# Mutating a minibinder against a hydrolase

The target was a hydrolase, with this sequence: MDYFMIEENAVNRLVKEWNTYGQIVVAYDFDNTVYDYHKEGHDYSEVIELIHELDEAGAYLMVYTARPNTELYKVRNYLKENMIPFDSINKMPDFLPFTENKKLYYNILLDDRAGLESAVNILRKVLTKI

The starting binder was: MSPKEKFKAFLREYLKDPEEKRAFKKAVSIPLMREFAQAFALRKAGVSEDYAKELIEELFEIVEE

Folding the sequences together gives this model.
Amino acid sequence: MDYFMIEENAVNRLVKEWNTYGQIVVAYDFDNTVYDYHKEGHDYSEVIELIHELDEAGAYLMVYTARPNTELYKVRNYLKENMIPFDSINKMPDFLPFTENKKLYYNILLDDRAGLESAVNILRKVLTKI
Amino acid sequence: MSPKEKFKAFLREYLKDPEEKRAFKKAVSIPLMREFAQAFALRKAGVSEDYAKELIEELFEIVEE
């Protein structure tokens, strides 16, 4: 079986990274992940609860959104008004050594287009093992 | 300026941004990440990383300001 297709291997890698560096970078999308972009009445509470748990555990929380820069103030305001924790928007941690490029670094992504249920399951298991 | 004065001046300016302060203070509270945070601050302040141990108390003091 392909190593990276096994959930427990993904969990164990994140735990190892967290224990090695003391923190992981969790990216989360805004639209249709924590914000009801299409106004369809969807419930985002499970993802938001996980984000709070990750913040309390010491993860670095990077909002990773395709919204243009001119709209990021709306993203920031919404997150603050709804008490959804974040450490940066579309910006990697300053204190970690990264090579500048178009793709931002993160250890795991919470995004409705990236297997959101799987990422949530993985992170919940990680939180029990750190 | 002395290494200590350079370090403190950088940190005070950097931590004026509440979001940067939030992220940086979180990292300082985690022993392993504290080393990365200190190295970053020294590098940005133009201070040799040889000063990391000597300036650790300044790190703790300034993040709590």

Every structure, and every gain, loss or lack of change described here, was estimated by computation rather than measured.

## Helices 2 and 3 and the rest of the bundle

The first mutant combined L32K and F36R in helix 3, where Leu32 had rested on target Tyr21 and Gly22, and Phe36 on target Tyr21, Leu96 and Pro97. It was predicted to strengthen binding and became the baseline. Both new side chains still touched target Tyr21, and they hydrogen-bonded to the target backbone, Lys32 at Asn19 and Arg36 at Tyr21. Long side chains tipped with donors probably suited this exposed backbone, though their shares could not be separated.

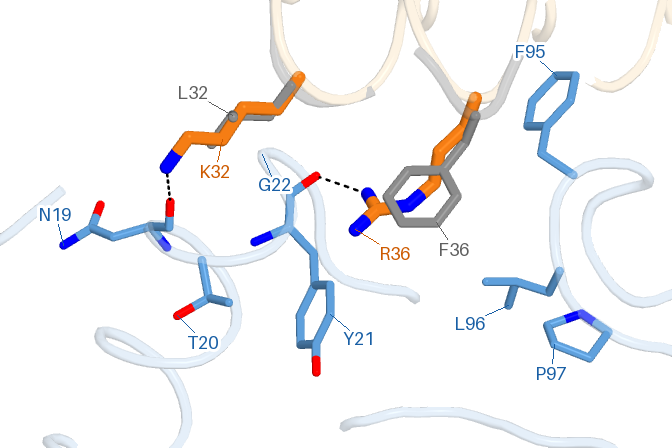
L32K and F36R near target Asn19, Tyr21 and Leu96, with old side chains gray, new ones orange and target residues blue. The close-ups each come from a single predicted structure, whose polar contacts are dashed; the description keeps to bonds found in a majority of the models.

A23K and F40G altered an alanine lying against target Tyr60 and Asp87 and a phenylalanine against target Asp94 and Phe95. The mutant ranked far lower and was dropped. It could not be placed reliably on the target; crowding by lysine or loss of the aromatic ring might have been responsible.

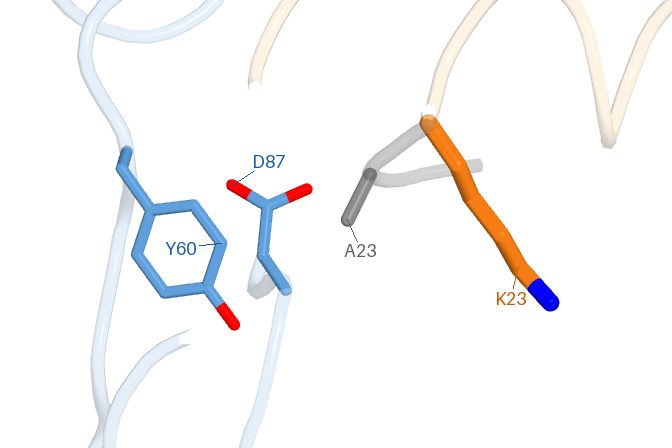
A23K beside target Tyr60 and Asp87.

E57Q neutralized a helix 4 glutamate that had no lasting contact with the target. Predicted binding was essentially unchanged, so Glu57 stayed. The glutamine also remained clear of the interface.

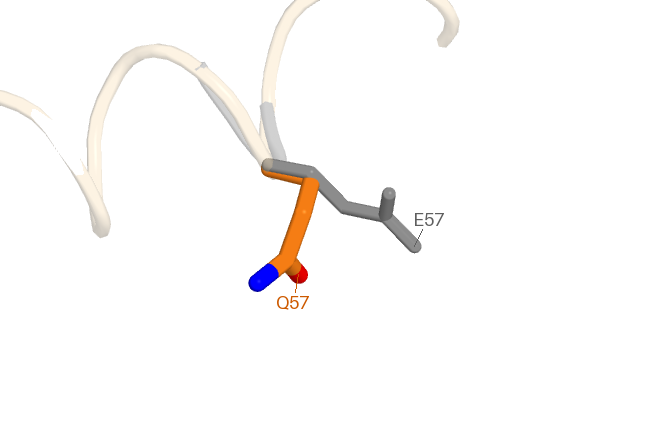
E57Q, with no target residue close enough to draw.

E20K reversed a helix 2 charge that had paired with target Lys91 but also lay near the negative target Asp94. This mutant was expected to be a stronger binder and was kept. Lys20 only grazed that aspartate, suggesting that relief of repulsion outweighed the lost salt bridge.

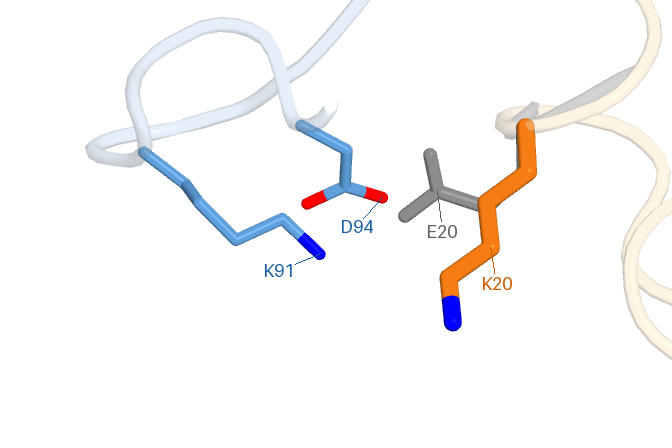
E20K with target Lys91 and Asp94.

## The binder loop and its flanking helices

S29K, I30N and A37Y came together. Ser29 had lacked a steady partner, loop residue Ile30 had leaned on target Gly22 and Gly58, and Ala37 had brushed target Phe95. The trio was predicted to boost binding and entered the baseline. Asn30 hydrogen-bonded to the backbone of target Gly22, Tyr37 lay against target Phe95, and Lys29 stayed free. Either new contact could have helped, although neighboring contacts shifted too.

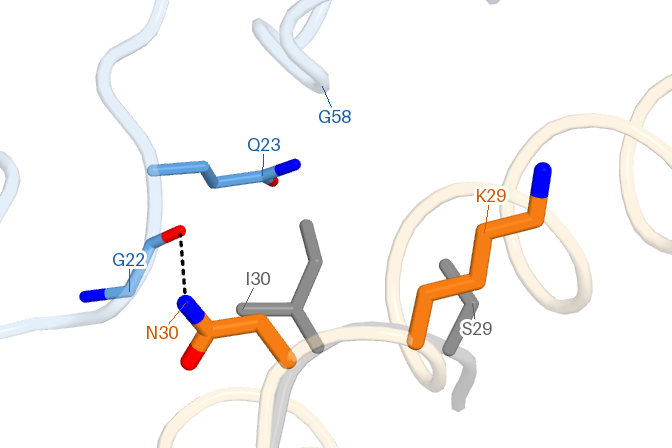
I30N and S29K with target Gly22, Gln23 and Gly58.

N30L then replaced the asparagine bonded to target Gly22. The result was a poorer predicted binder, and Asn30 was retained. Leu30 touched target Gly58 instead and could offer no side-chain hydrogen bond, which pointed to a preference for a polar residue in this loop.

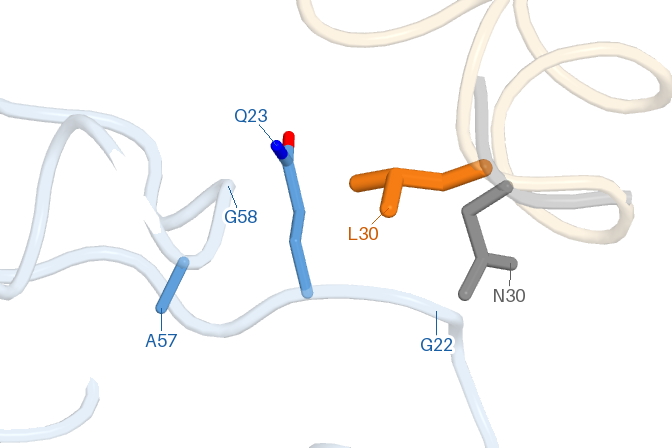
N30L near target Gly22 and Gly58.

The next mutant carried K29G, M33Y and F40Y. Lys29 had no regular partner, Met33 had nestled against target Gly22, Gln23 and Phe95, and Phe40 against target Asp94 and Phe95. It was expected to be a much weaker binder and was discarded. No dependable binding geometry emerged. Glycine may have loosened helix 2, or the tyrosines may have fitted poorly.

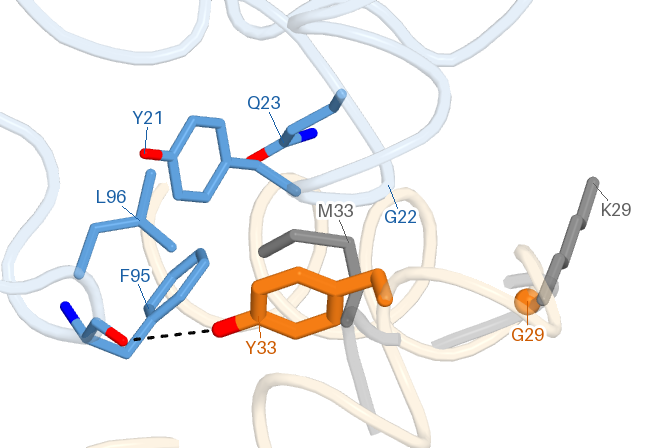
M33Y and K29G with target Gly22, Gln23 and Phe95.

Y37A, F40W and E58D changed two rings resting on target Phe95, plus a helix 4 glutamate outside the interface. The mutant ranked about level with the baseline and was not adopted. Trp40 preserved the old contacts and added a hydrogen bond to the backbone of target Asp94, while Ala37 still reached target Phe95. Binder Arg36, however, lost its bond to target Tyr21, so gains and losses may have cancelled.

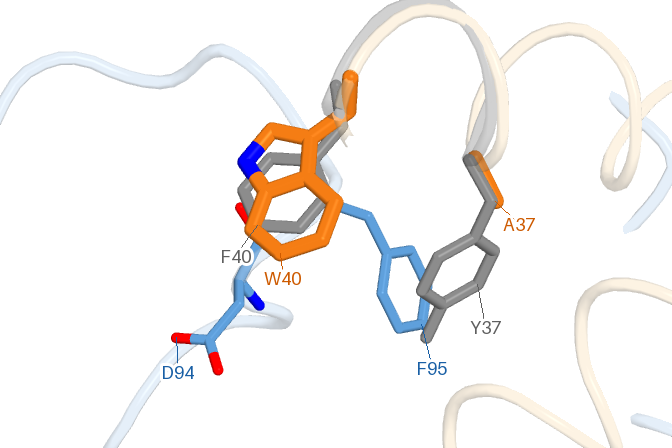
F40W and Y37A beside target Asp94 and Phe95.

A23S and Q38I replaced an alanine touching target Asp87 and a glutamine with no stable contact. The pair ranked higher and was carried forward. Ser23 hydrogen-bonded to target Asp87, and binder Lys20 now formed a salt bridge with target Asp94. Since Ile38 found no partner, the small hydroxyl seemed the likelier contributor, though it was never tested alone.

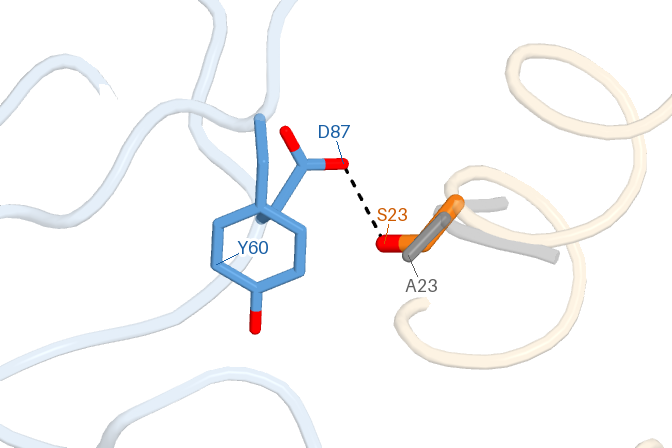
A23S beside target Tyr60 and Asp87.

## The surface around target Tyr21 and Phe95

R36Q and F40N put amides in place of Arg36, which had bonded to target Tyr21 and touched target Phe95, and Phe40, which had covered target Asp94 and Phe95. They were predicted to diminish binding sharply, and the baseline stood. Gln36 shifted to target Leu96, while Asn40 bonded to the backbone of target Phe95. That bond apparently could not make up for the arginine's reach and the ring's broad surface.

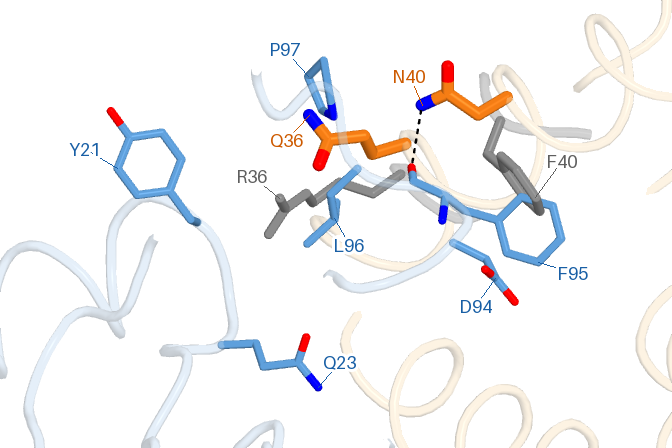
R36Q and F40N with target Tyr21, Asp94, Phe95 and Leu96.

K32R and M33F enlarged the lysine lying on target Tyr21 and Gly22 and the methionine on target Gly22, Gln23 and Phe95. This was a far poorer predicted binder and was set aside. Arg32 bonded to the backbone of target Asn19 and Phe33 kept the methionine's partners, but binder Arg36 lost its bond to target Tyr21. The added bulk may have nudged helix 3 out of position.

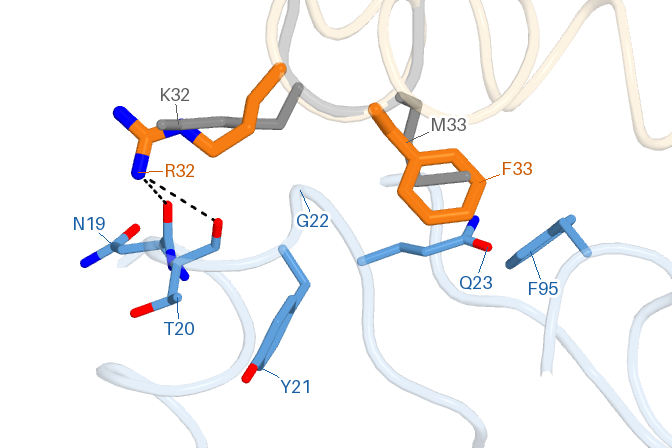
K32R and M33F with target Asn19, Tyr21, Gln23 and Phe95.

R22K, A27H and R36L were tried together. Arg22 had formed a salt bridge with target Asp55, Ala27 had just reached target Gln23, and Arg36 had held the backbone of target Tyr21. The set was predicted to weaken binding and was not kept. His27 met target Gln23 and Tyr60, but Lys22 had no steady partner and Leu36 retained only target Phe95. The lost polar links probably cost more than the histidine supplied.

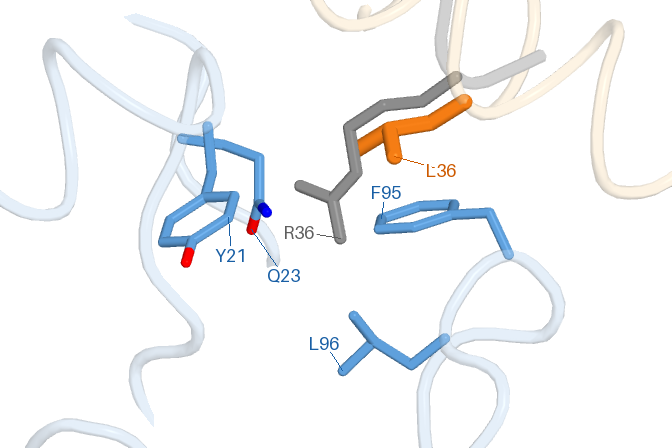
R36L near target Tyr21 and Phe95.

## The interface margins and the target's charged patch

P3E changed a helix 1 proline that made no persistent contact with the target. It ranked lower, so Pro3 stayed. Glu3 made none either, and the contacts did not explain the result.

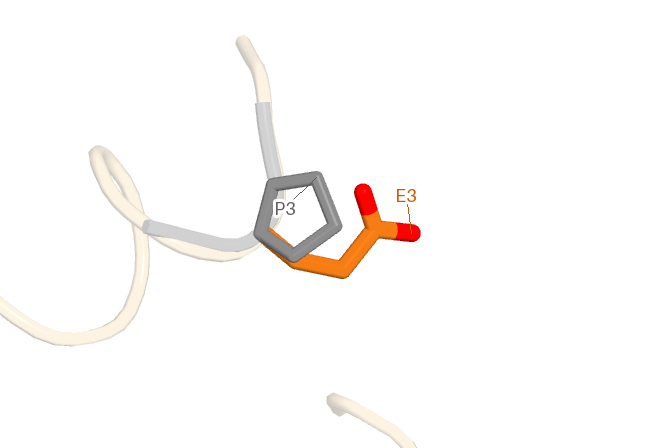
P3E, with no target residue within drawing range.

K26F and Y37D replaced the tyrosine on target Phe95 and a lysine that had bridged target Asp55 and Asp87 while bonding to the backbone of target Ala59. Predicted binding weakened greatly, and both were dropped. The complex could not be modelled with confidence. Removing a positive charge from between two acids, or placing an acid beside a nonpolar ring, could each have been costly.

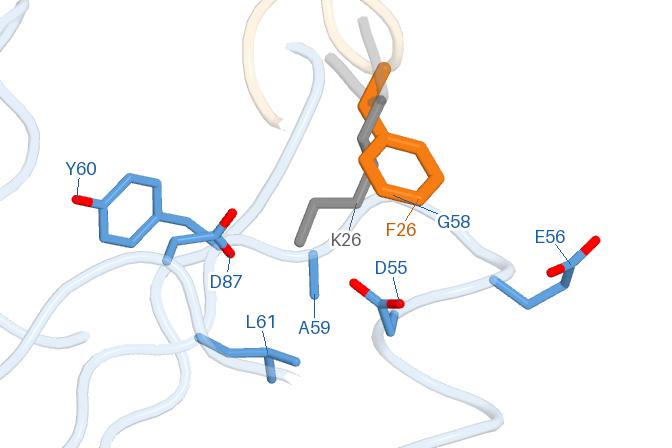
K26F, overlaid on the earlier design's pose, with target Asp55, Ala59 and Asp87.

A39L enlarged a helix 3 alanine that had no consistent target partner. The mutant was expected to be a weaker binder and was rejected. Leu39 also stayed off the target, but binder Lys32 and Arg36 stopped packing against target Tyr21, suggesting an indirect effect on how the helix sat.

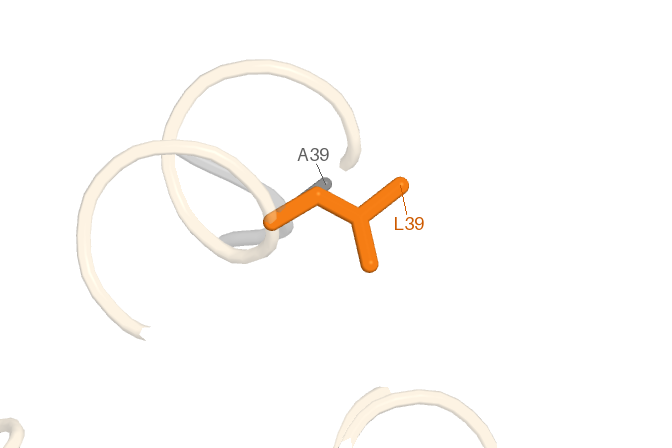
A39L, with no target residue near enough to show.

F7L and R36F changed a helix 1 phenylalanine outside the interface and the arginine engaging target Tyr21 and Phe95. This mutant ranked far below the baseline and was discarded. Leu7 made no steady contact, and Phe36 touched target Tyr21 without a hydrogen bond. Losing that bond was a plausible cause, although F7L might also have disturbed the binder's own fold.

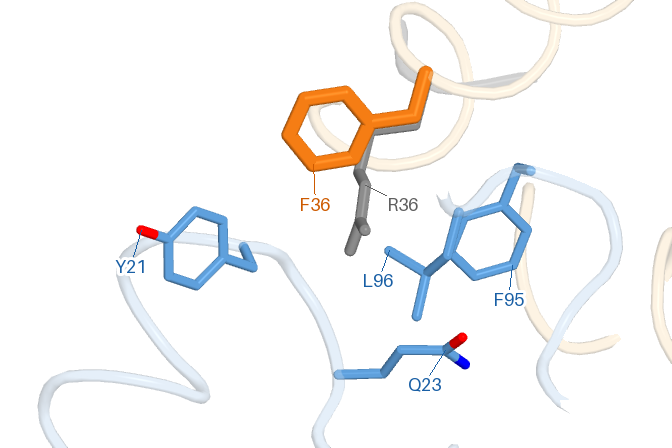
R36F near target Tyr21 and Phe95.

A27L and R43D altered two glancing contacts, Ala27 with target Gln23 and Arg43 with target Phe95. The pair was predicted to diminish binding substantially and was not adopted. Leu27 reached target Gln23, Tyr60 and Phe95, whereas Asp43 had no lasting contact. The added packing did not account for the decline; crowding at position 27 or the charge reversal might have.

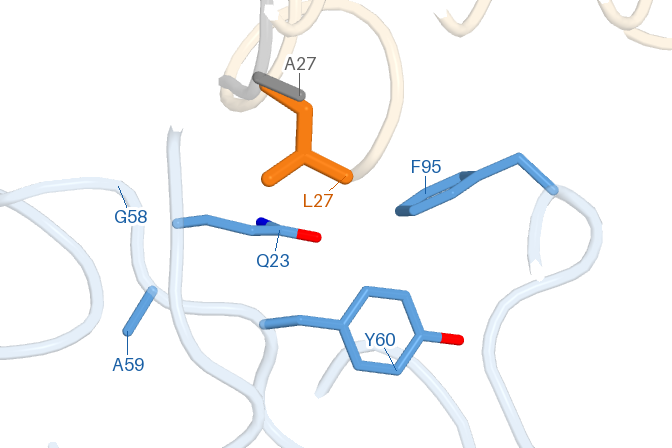
A27L with target Gln23, Tyr60 and Phe95.

E19V, R22D and R36S changed three charged residues. Glu19 had formed salt bridges with target Arg76 and Lys80, Arg22 had paired with target Asp55, and Arg36 had bonded to target Tyr21. The mutant was a much poorer predicted binder, leaving the baseline in place. Its position on the target was uncertain, but the new side chains were unlikely to sustain those links, and Asp22 may have repelled target Asp55.

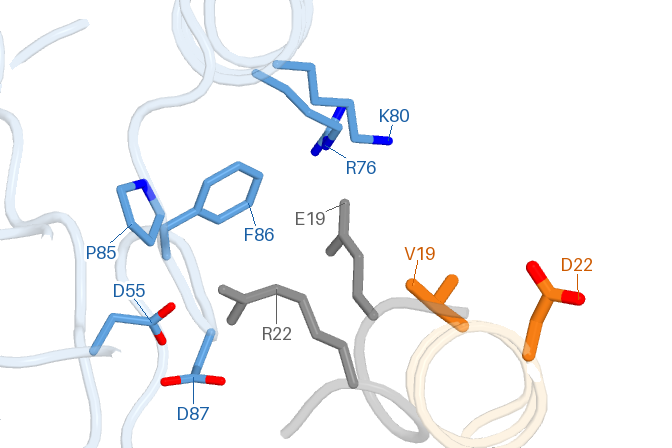
E19V and R22D with target Asp55, Arg76, Lys80 and Asp87.

## The whole interface

The best design carried E20K, A23S, S29K, I30N, L32K, F36R, A37Y and Q38I. It ranked far higher than the start, and its interface was predicted with confidence.

Its sequence was: MSPKEKFKAFLREYLKDPEKKRSFKKAVKNPKMRERYIAFALRKAGVSEDYAKELIEELFEIVEE

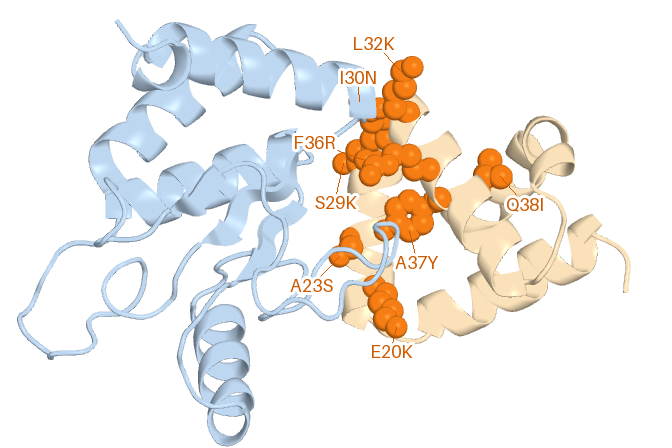
The final complex, with the target pale blue, the binder pale orange and side chains that differ from the start as orange spheres.

Along binder helix 2, the predictions favored complementary charges: Glu19 facing target Arg76 and Lys80, Lys20 facing target Asp94, Arg22 facing target Asp55, and Lys26 between target Asp55 and Asp87. A small hydroxyl at position 23 suited target Asp87. In the loop, asparagine was preferred to leucine beside target Gly22, although its hydrogen bond was absent from the final model.

On helix 3, they favored long basic residues at 32 and 36 over target Tyr21, with Arg36 bonding to its backbone, and flexible Met33 with aromatic rings at 37 and 40 around target Phe95. Binder Tyr14, never mutated, added a hydrogen bond to target Asp94.

The predictions disfavored Glu3, Leu30 and Leu39 individually. Mutants that replaced Arg36 or Lys26, added large side chains at 23, 27 or 33, or removed the ring at 40 also ranked lower, though each of these changes came with other mutations.